Editing a minibinder against an ESAT-6-like protein

The target was an ESAT-6-like protein from Eubacteriales.

Target sequence: MADSIKISTQVLLDTATKVRNCNTNMDAKLQDIMKTMKDLDATWKSDAATAIIANMNALQPEFERYKTIVESYAKFLEKSAQSYEQTEQSVQTYADQFK

Starting binder sequence: EKKPTPEEFARKFRRLMEAFRSLNEETSEELRSILRELAENSDEEIARIARAMLKAYDKIMRQ

This is the structural model for those sequences.
Amino acid sequence: MADSIKISTQVLLDTATKVRNCNTNMDAKLQDIMKTMKDLDATWKSDAATAIIANMNALQPEFERYKTIVESYAKFLEKSAQSYEQTEQSVQTYADQFK
Amino acid sequence: EKKPTPEEFARKFRRLMEAFRSLNEETSEELRSILRELAENSDEEIARIARAMLKAYDKIMRQ
């Protein structure tokens, strides 16, 4: 029983870390793409290039939405892991209150 | 640093636009893979949670 609870807790915490790494990886890739785009815009100035960059900038809110979803998923997994560390009576209360 | 030809510039921009558009799908598949692995390698209670998270994610992303 205790060993099963411990293993479940660690799996959930490890998964929360992997989920948060999705945000770190995405943010690094997005920053690199945006920087390269701005460097190209500084080199090539035309109405077509300006319009393309404006369209890419309009996608920024969508990436922020992804980061918010991913963070709530990581927090959900951590909360679940916290539930498994509590005593038997607390585990049942936990499942009913999990949000 | 030399100024690129119009053709070179257009090619680089197209590749950056393609990378930018595909980033959402790449990160979504990474997240789905993590949750799928959790569902496959855990007891039924945790697997149910992982499957519910997968279903909710797909529903959210379709909006």

All structures and binding effects described here were computed, and none was measured.

Design 1 changed the starting binder from E to M at position 1, N to D at 24 and K to E at 59. Predicted affinity fell. N24, in the binder's first helix, had rested against the target's F63, while the other edited residues had no lasting contact. A charge beside an aromatic ring may have been costly, but the design could not be placed reliably on the target. The starting binder remained the template.

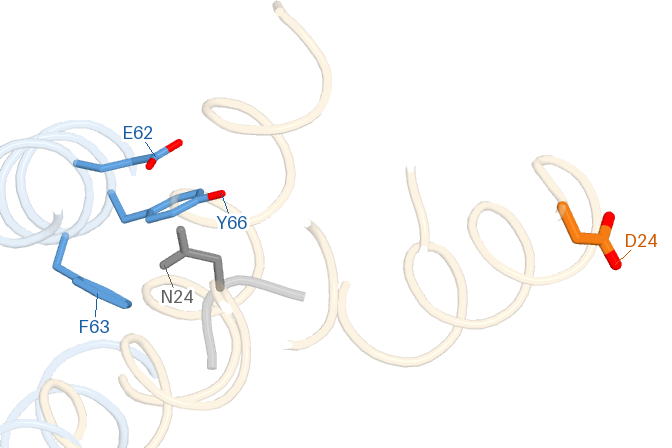
N to D at position 24, overlaid on the earlier pose near target E62, F63 and Y66, with the old side chain gray, the new one orange and target residues blue. The close-ups each come from a single predicted structure, whose polar contacts are dashed; only those that persist from model to model count as bonds in the text.

Design 2 changed I to L at position 46 and M to I at 61, and was predicted to bind more weakly. In the binder's second helix, I46 had sat against target S8, L12 and Y84, and M61 had grazed target I69. Both edits preserved hydrophobic character, so shape may have mattered, though the new contacts were uncertain. Neither was kept.

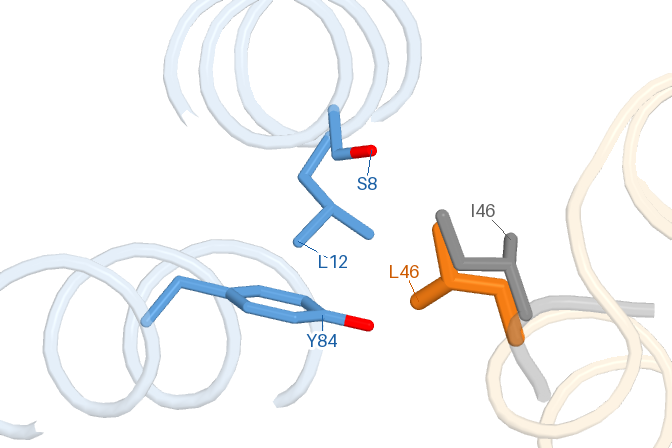
I to L at position 46, with target S8, L12 and Y84.

Design 3 combined L to F at position 35, D to Q at 43 and Q to K at 63. Predicted affinity dropped. Binder L35 had lain against target Y73, whereas the loop residues D43 and Q63 only brushed target S8 and R65, respectively. A ring at 35 might have crowded Y73, but no dependable binding arrangement emerged to show this. The template stood.

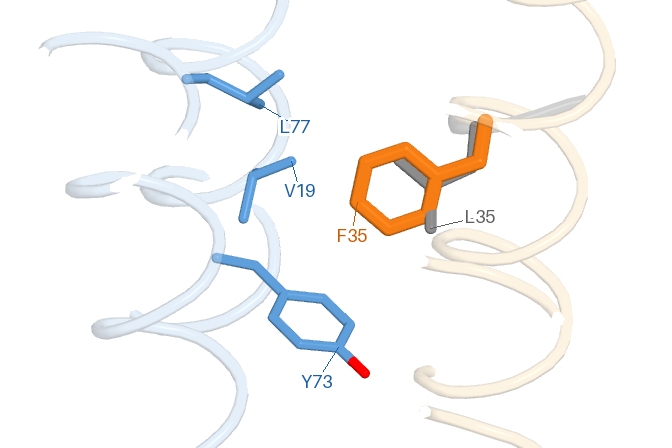
L to F at position 35, with target V19, Y73 and L77.

Design 4 changed F to L at position 13, L to R at 16 and E to H at 37. Weaker binding was predicted. Binder F13 had covered target M37, L40, A49, I52 and I53, L16 had met T36 and M37, and E37 had only skimmed K18. Shrinking a side chain and adding a charge on this largely nonpolar surface could each have hurt. The position of the binder was unresolved, and the edits were dropped.

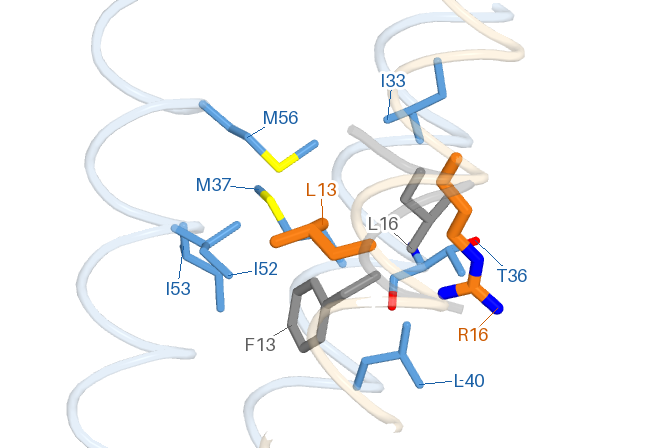
F to L at position 13 and L to R at 16, overlaid on the earlier pose near target T36, M37, L40 and I52.

Design 5 changed only L to Y at position 16, and predicted affinity rose. The tyrosine kept the leucine's contacts with target T36 and M37 and also reached I33, so broader coverage of that helix was a plausible cause. Elsewhere, a hydrogen bond to target Y84 passed from binder E45 to D43. This design became the template.

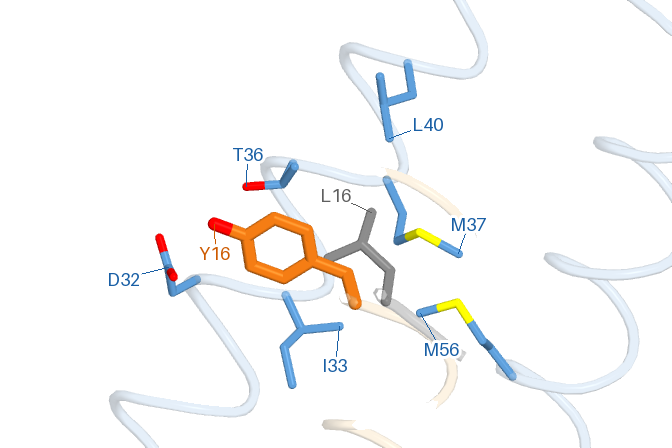
L to Y at position 16, with target I33, T36, M37 and L40.

Design 6 changed N to I at position 24, I to Y at 34 and D to Y at 43. Predicted affinity fell sharply. In the template, N24 touched target F63 and Y66, I34 lay against K18 and V19, and D43 hydrogen-bonded to S8 and Y84. Added bulk at 34 or loss of the aspartate's bonds could have been responsible, but without a trustworthy complex the causes could not be separated. None was carried forward.

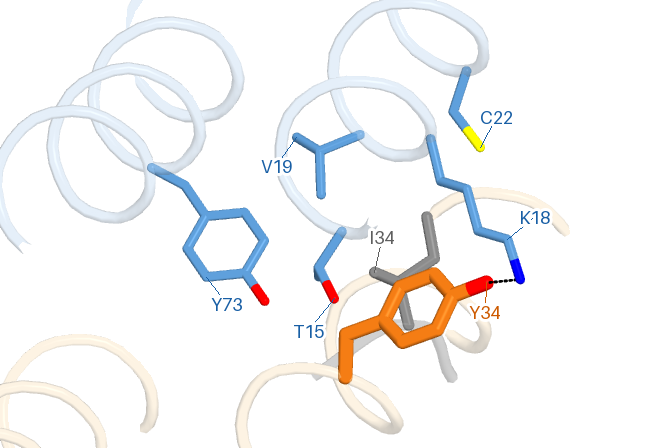
I to Y at position 34, with target T15, K18, V19 and C22.

Design 7, I to V at position 34, was predicted to bind more weakly. Valine is one carbon shorter and may have left a gap where isoleucine had met target K18 and V19, although its own contacts could not be established. The template kept I34.

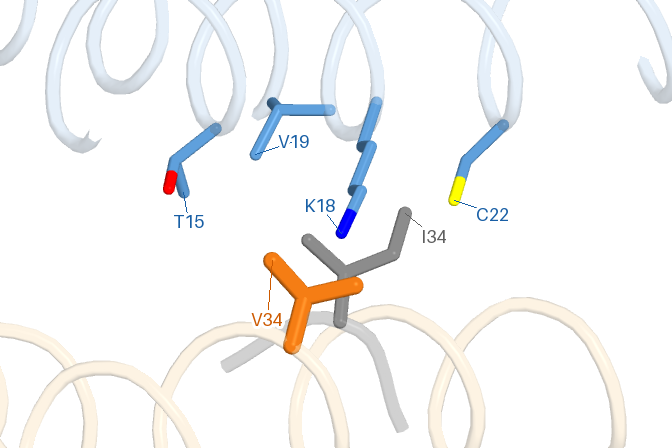
I to V at position 34, with target T15, K18, V19 and C22.

Design 8 changed L to R at position 31, and predicted affinity dropped steeply. The leucine, in the binder's first helix, had leaned on target V19. A long, charged side chain probably suited that nonpolar spot poorly, and no convincing bound arrangement was found. The edit was discarded.

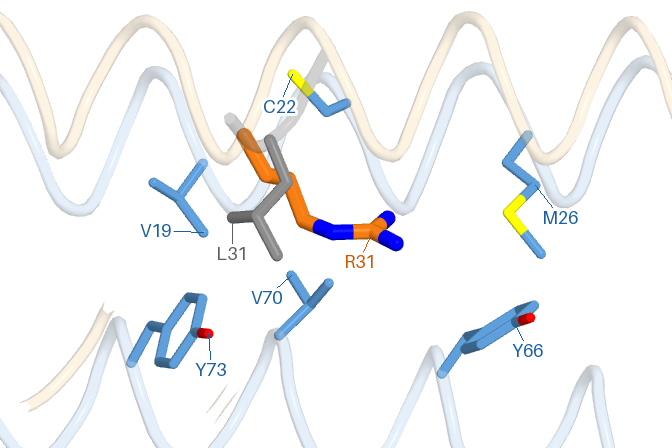
L to R at position 31, with target V19, C22, Y66 and Y73.

Design 9 paired L to F at position 31 with N to R at 41. It was predicted to bind much more weakly, and its placement was unreliable. Binder N41, in a loop, had only grazed target V11, making the lost leucine against V19 the likelier cause. If so, hydrophobicity alone was not enough at 31. The template was unchanged.

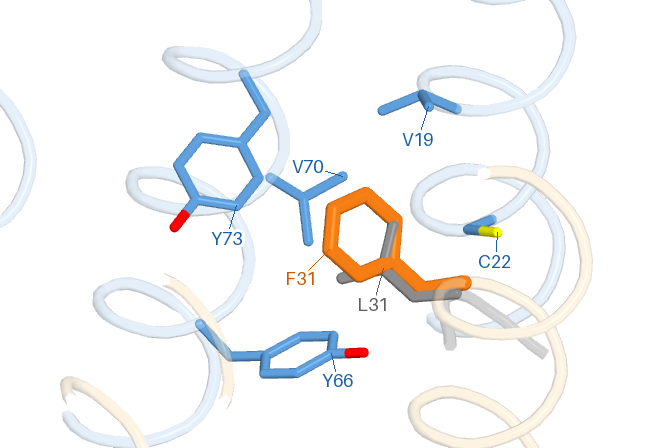
L to F at position 31, with target V19, C22, V70 and Y73.

Design 10 changed T to F at position 27 and E to S at 30, giving a large fall in predicted affinity. Binder T27 had sat against target M26, and E30 had touched C22 and hydrogen-bonded to N25. The ring may have been too large and the serine too short, but the modelled complex was too uncertain to tell. Both edits were set aside.

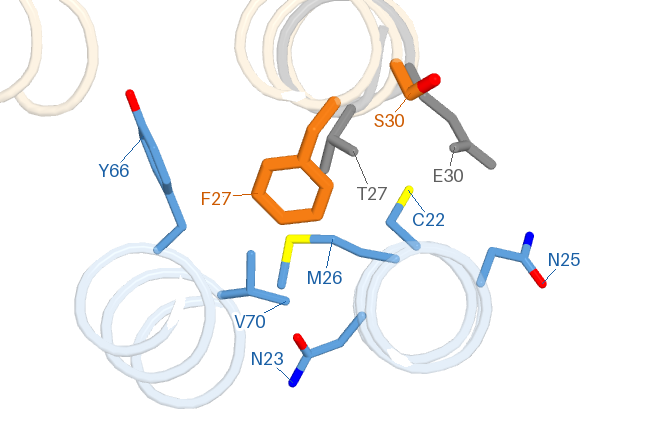
T to F at position 27 and E to S at 30, with target C22, N25 and M26.

Design 11 changed F to Y at position 13 and Y to L at 16. Much weaker binding was predicted. Binder F13 had contacted target M37, L40, A49 and I52, and Y16 had spanned I33, T36 and M37. The edit at 16 undid the earlier gain, but with no credible placement, the contacts did not explain so large a loss. The template stayed.

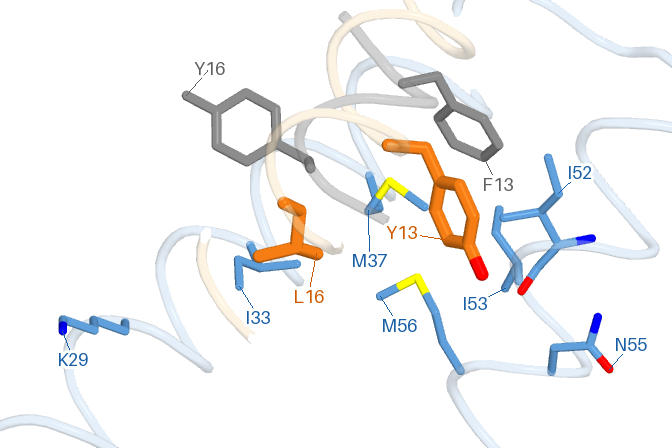
F to Y at position 13 and Y to L at 16, overlaid on the earlier pose near target I33, M37, I52 and M56.

Design 12 changed F to Y at position 13, A to S at 56 and Y to F at 57. Predicted affinity rose. Binder Y13 retained the phenylalanine's contacts and added a hydrogen bond to the backbone of target D41. In the second helix, S56 hydrogen-bonded to target Y73, which alanine had scarcely reached. F57 kept its contacts with target I69 and Y73, including a bond from its backbone to Y73, and gained Y66. Elsewhere, binder T27 met target C22 and the backbone of binder S28 bonded to Y66, while binder E30 lost its bond to N25. Hydroxyls finding partners beside nonpolar contacts may have helped, though no edit was tested alone. All three entered the template.

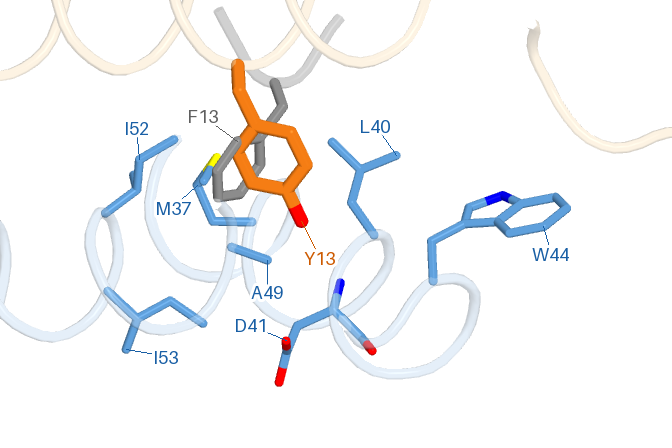
F to Y at position 13, with target M37, L40, D41, A49 and I52.

Design 13, with K to L at position 2 and F to L at 20, was predicted to bind more tightly. Binder K2, in a loop, had brushed target W44, and L2 made no persistent contact. F20 had reached target L30, I33, M56, L59 and F63, whereas L20 retained only I33 and F63. These reduced contacts did not explain the gain, though a smaller hydrophobic residue may have let the helix settle more easily. The design became the template.

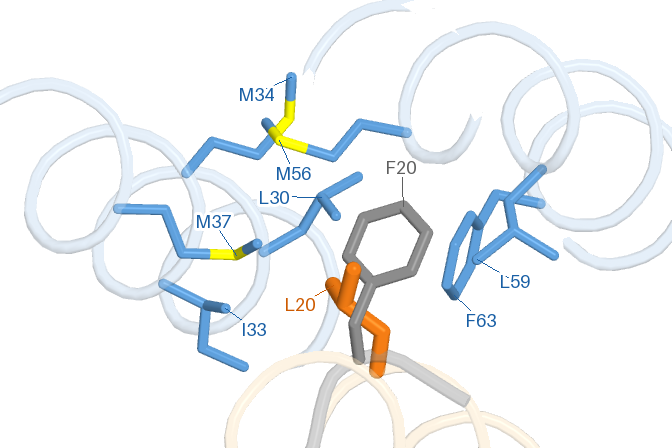
F to L at position 20, with target L30, I33, M56, L59 and F63.

Design 14 changed F to Y at position 9 and L to K at 20, and predicted affinity declined. Binder Y9 kept target W44 and I52 and added A49. K20 lost the leucine's contacts with target I33 and F63 and met L59 instead, while binder Y16 traded target T36 for M56. A charge in this hydrophobic patch seemed the likelier liability. Neither edit was retained.

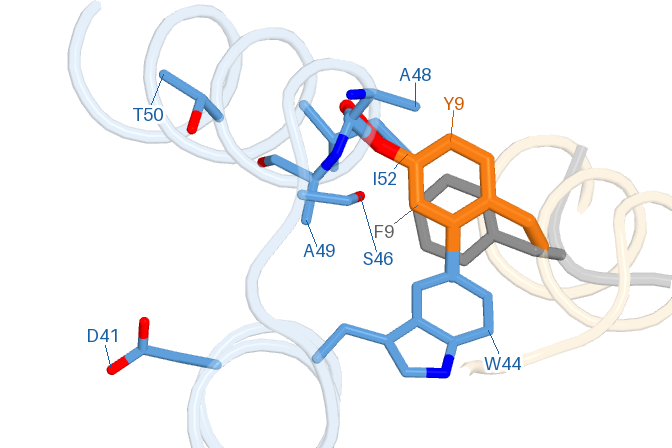
F to Y at position 9, with target W44, A49 and I52.

Design 15 changed I to M at position 34. Predicted affinity fell heavily, and the binder could not be located with confidence. Both shorter valine and longer, flexible methionine had now lost to isoleucine, suggesting that the surface at target K18 and V19 favored its particular branched shape. I34 stayed.

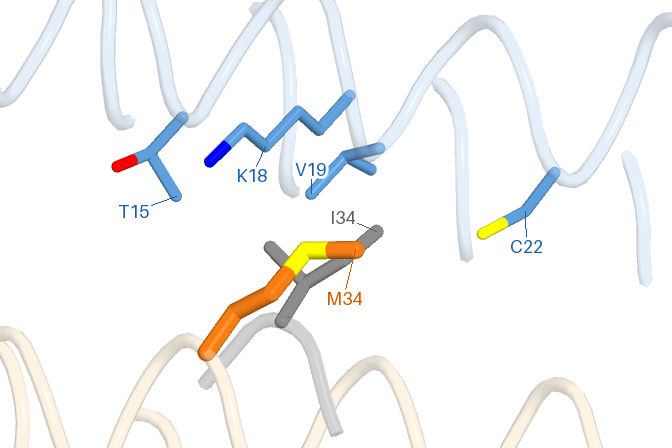
I to M at position 34, with target T15, K18, V19 and C22.

Design 16 combined L to W at position 31 with L to F at 38 and was predicted to bind far more weakly. Binder L31 had contacted target V19, and L38 had lightly touched V11, T15 and L77. The new contacts were unresolved, but every larger residue tried at 31 had accompanied a large loss, consistent with limited room there. The template was kept.

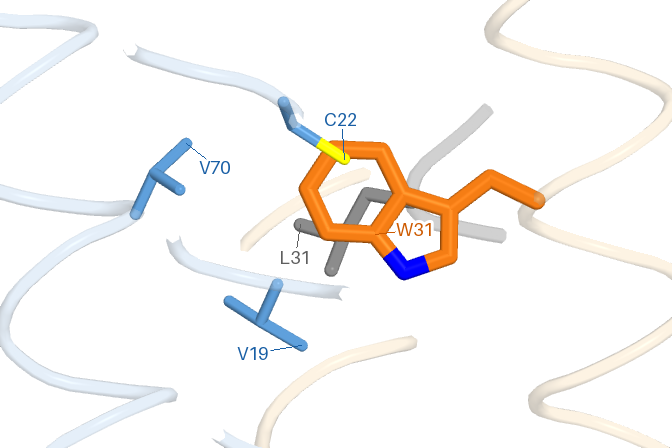
L to W at position 31, overlaid on the earlier pose near target V19, C22 and V70.

Design 17 changed A to I at position 19, L to V at 23 and I to R at 49. Predicted affinity dropped greatly. Binder L23 had nestled among target M26, K29, L30 and F63, while A19 grazed I33 and I49 grazed F76 and S80. Shortening the well-surrounded leucine was a plausible cause, as were the added bulk and charge, and no reliable structure distinguished them. All were dropped.

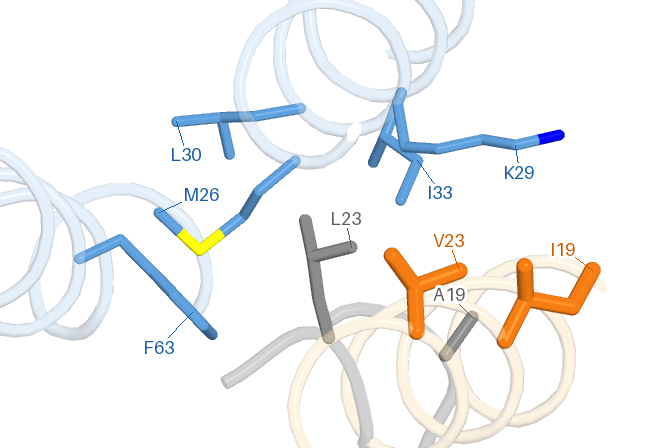
L to V at position 23 and A to I at 19, with target M26, K29, L30, I33 and F63.

Design 18 changed Y to L at position 16 and N to I at 24. Tighter binding was predicted. Binder L16 kept target T36 and M37 but gave up the tyrosine's contacts with I33 and L40. I24 met target F63 and Y66, as asparagine had, with a nonpolar side chain that probably suited their rings better. Elsewhere, binder M17 lost target L59 and binder F57 lost I69. Each edit had appeared in a design with much lower predicted affinity, so their value may have depended on the accompanying residues. Both were kept.

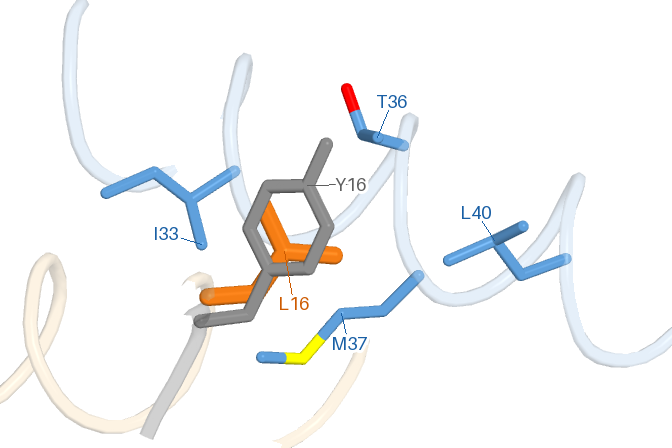
Y to L at position 16, with target I33, T36, M37 and L40.

Design 18 was the best overall, with a confidently modelled interface and a predicted affinity far above that of the start. It carried L2, Y13, L20, I24, S56 and F57, with position 16 back at leucine.

Final binder sequence: ELKPTPEEFARKYRRLMEALRSLIEETSEELRSILRELAENSDEEIARIARAMLKSFDKIMRQ

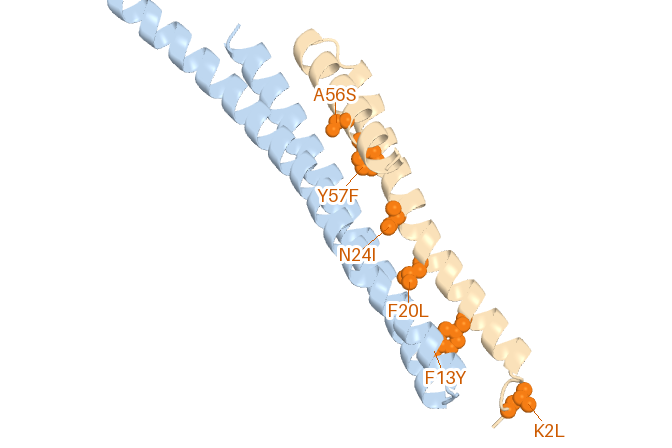
The whole final complex, with the target pale blue, the binder pale orange and side chains that differ from the start as orange spheres.

The predictions favored a long, closely fitting hydrophobic face on the binder's first helix. At one end, aromatic residues at binder positions 9 and 13 covered the region around target L40, with Y13 also hydrogen-bonding to the backbone of target M37 and D41. Position 16 accommodated leucine or tyrosine against target T36 and M37, depending on context. In the middle, aliphatic residues at binder positions 20, 23 and 24 gathered around target F63, and compact T27 met target C22, M26 and Y66. Binder L31 and I34, against target V19, had the clearest support, since replacing either alone lowered predicted affinity.

On the second helix, the favored design placed I46 against target S8 and L12, and M53 against target Y73, F76 and L77. Target Y73 also met the ring of binder F57 and the hydroxyl of S56, and binder D43 in the loop bonded to target S8. The predictions argued against larger residues at 31, reshaping I34 and, less directly, charges at 16, 20 or 24. Overall, they favored hydrophobic side chains sized to their sites, with polar groups where a hydrogen-bond partner lay within reach.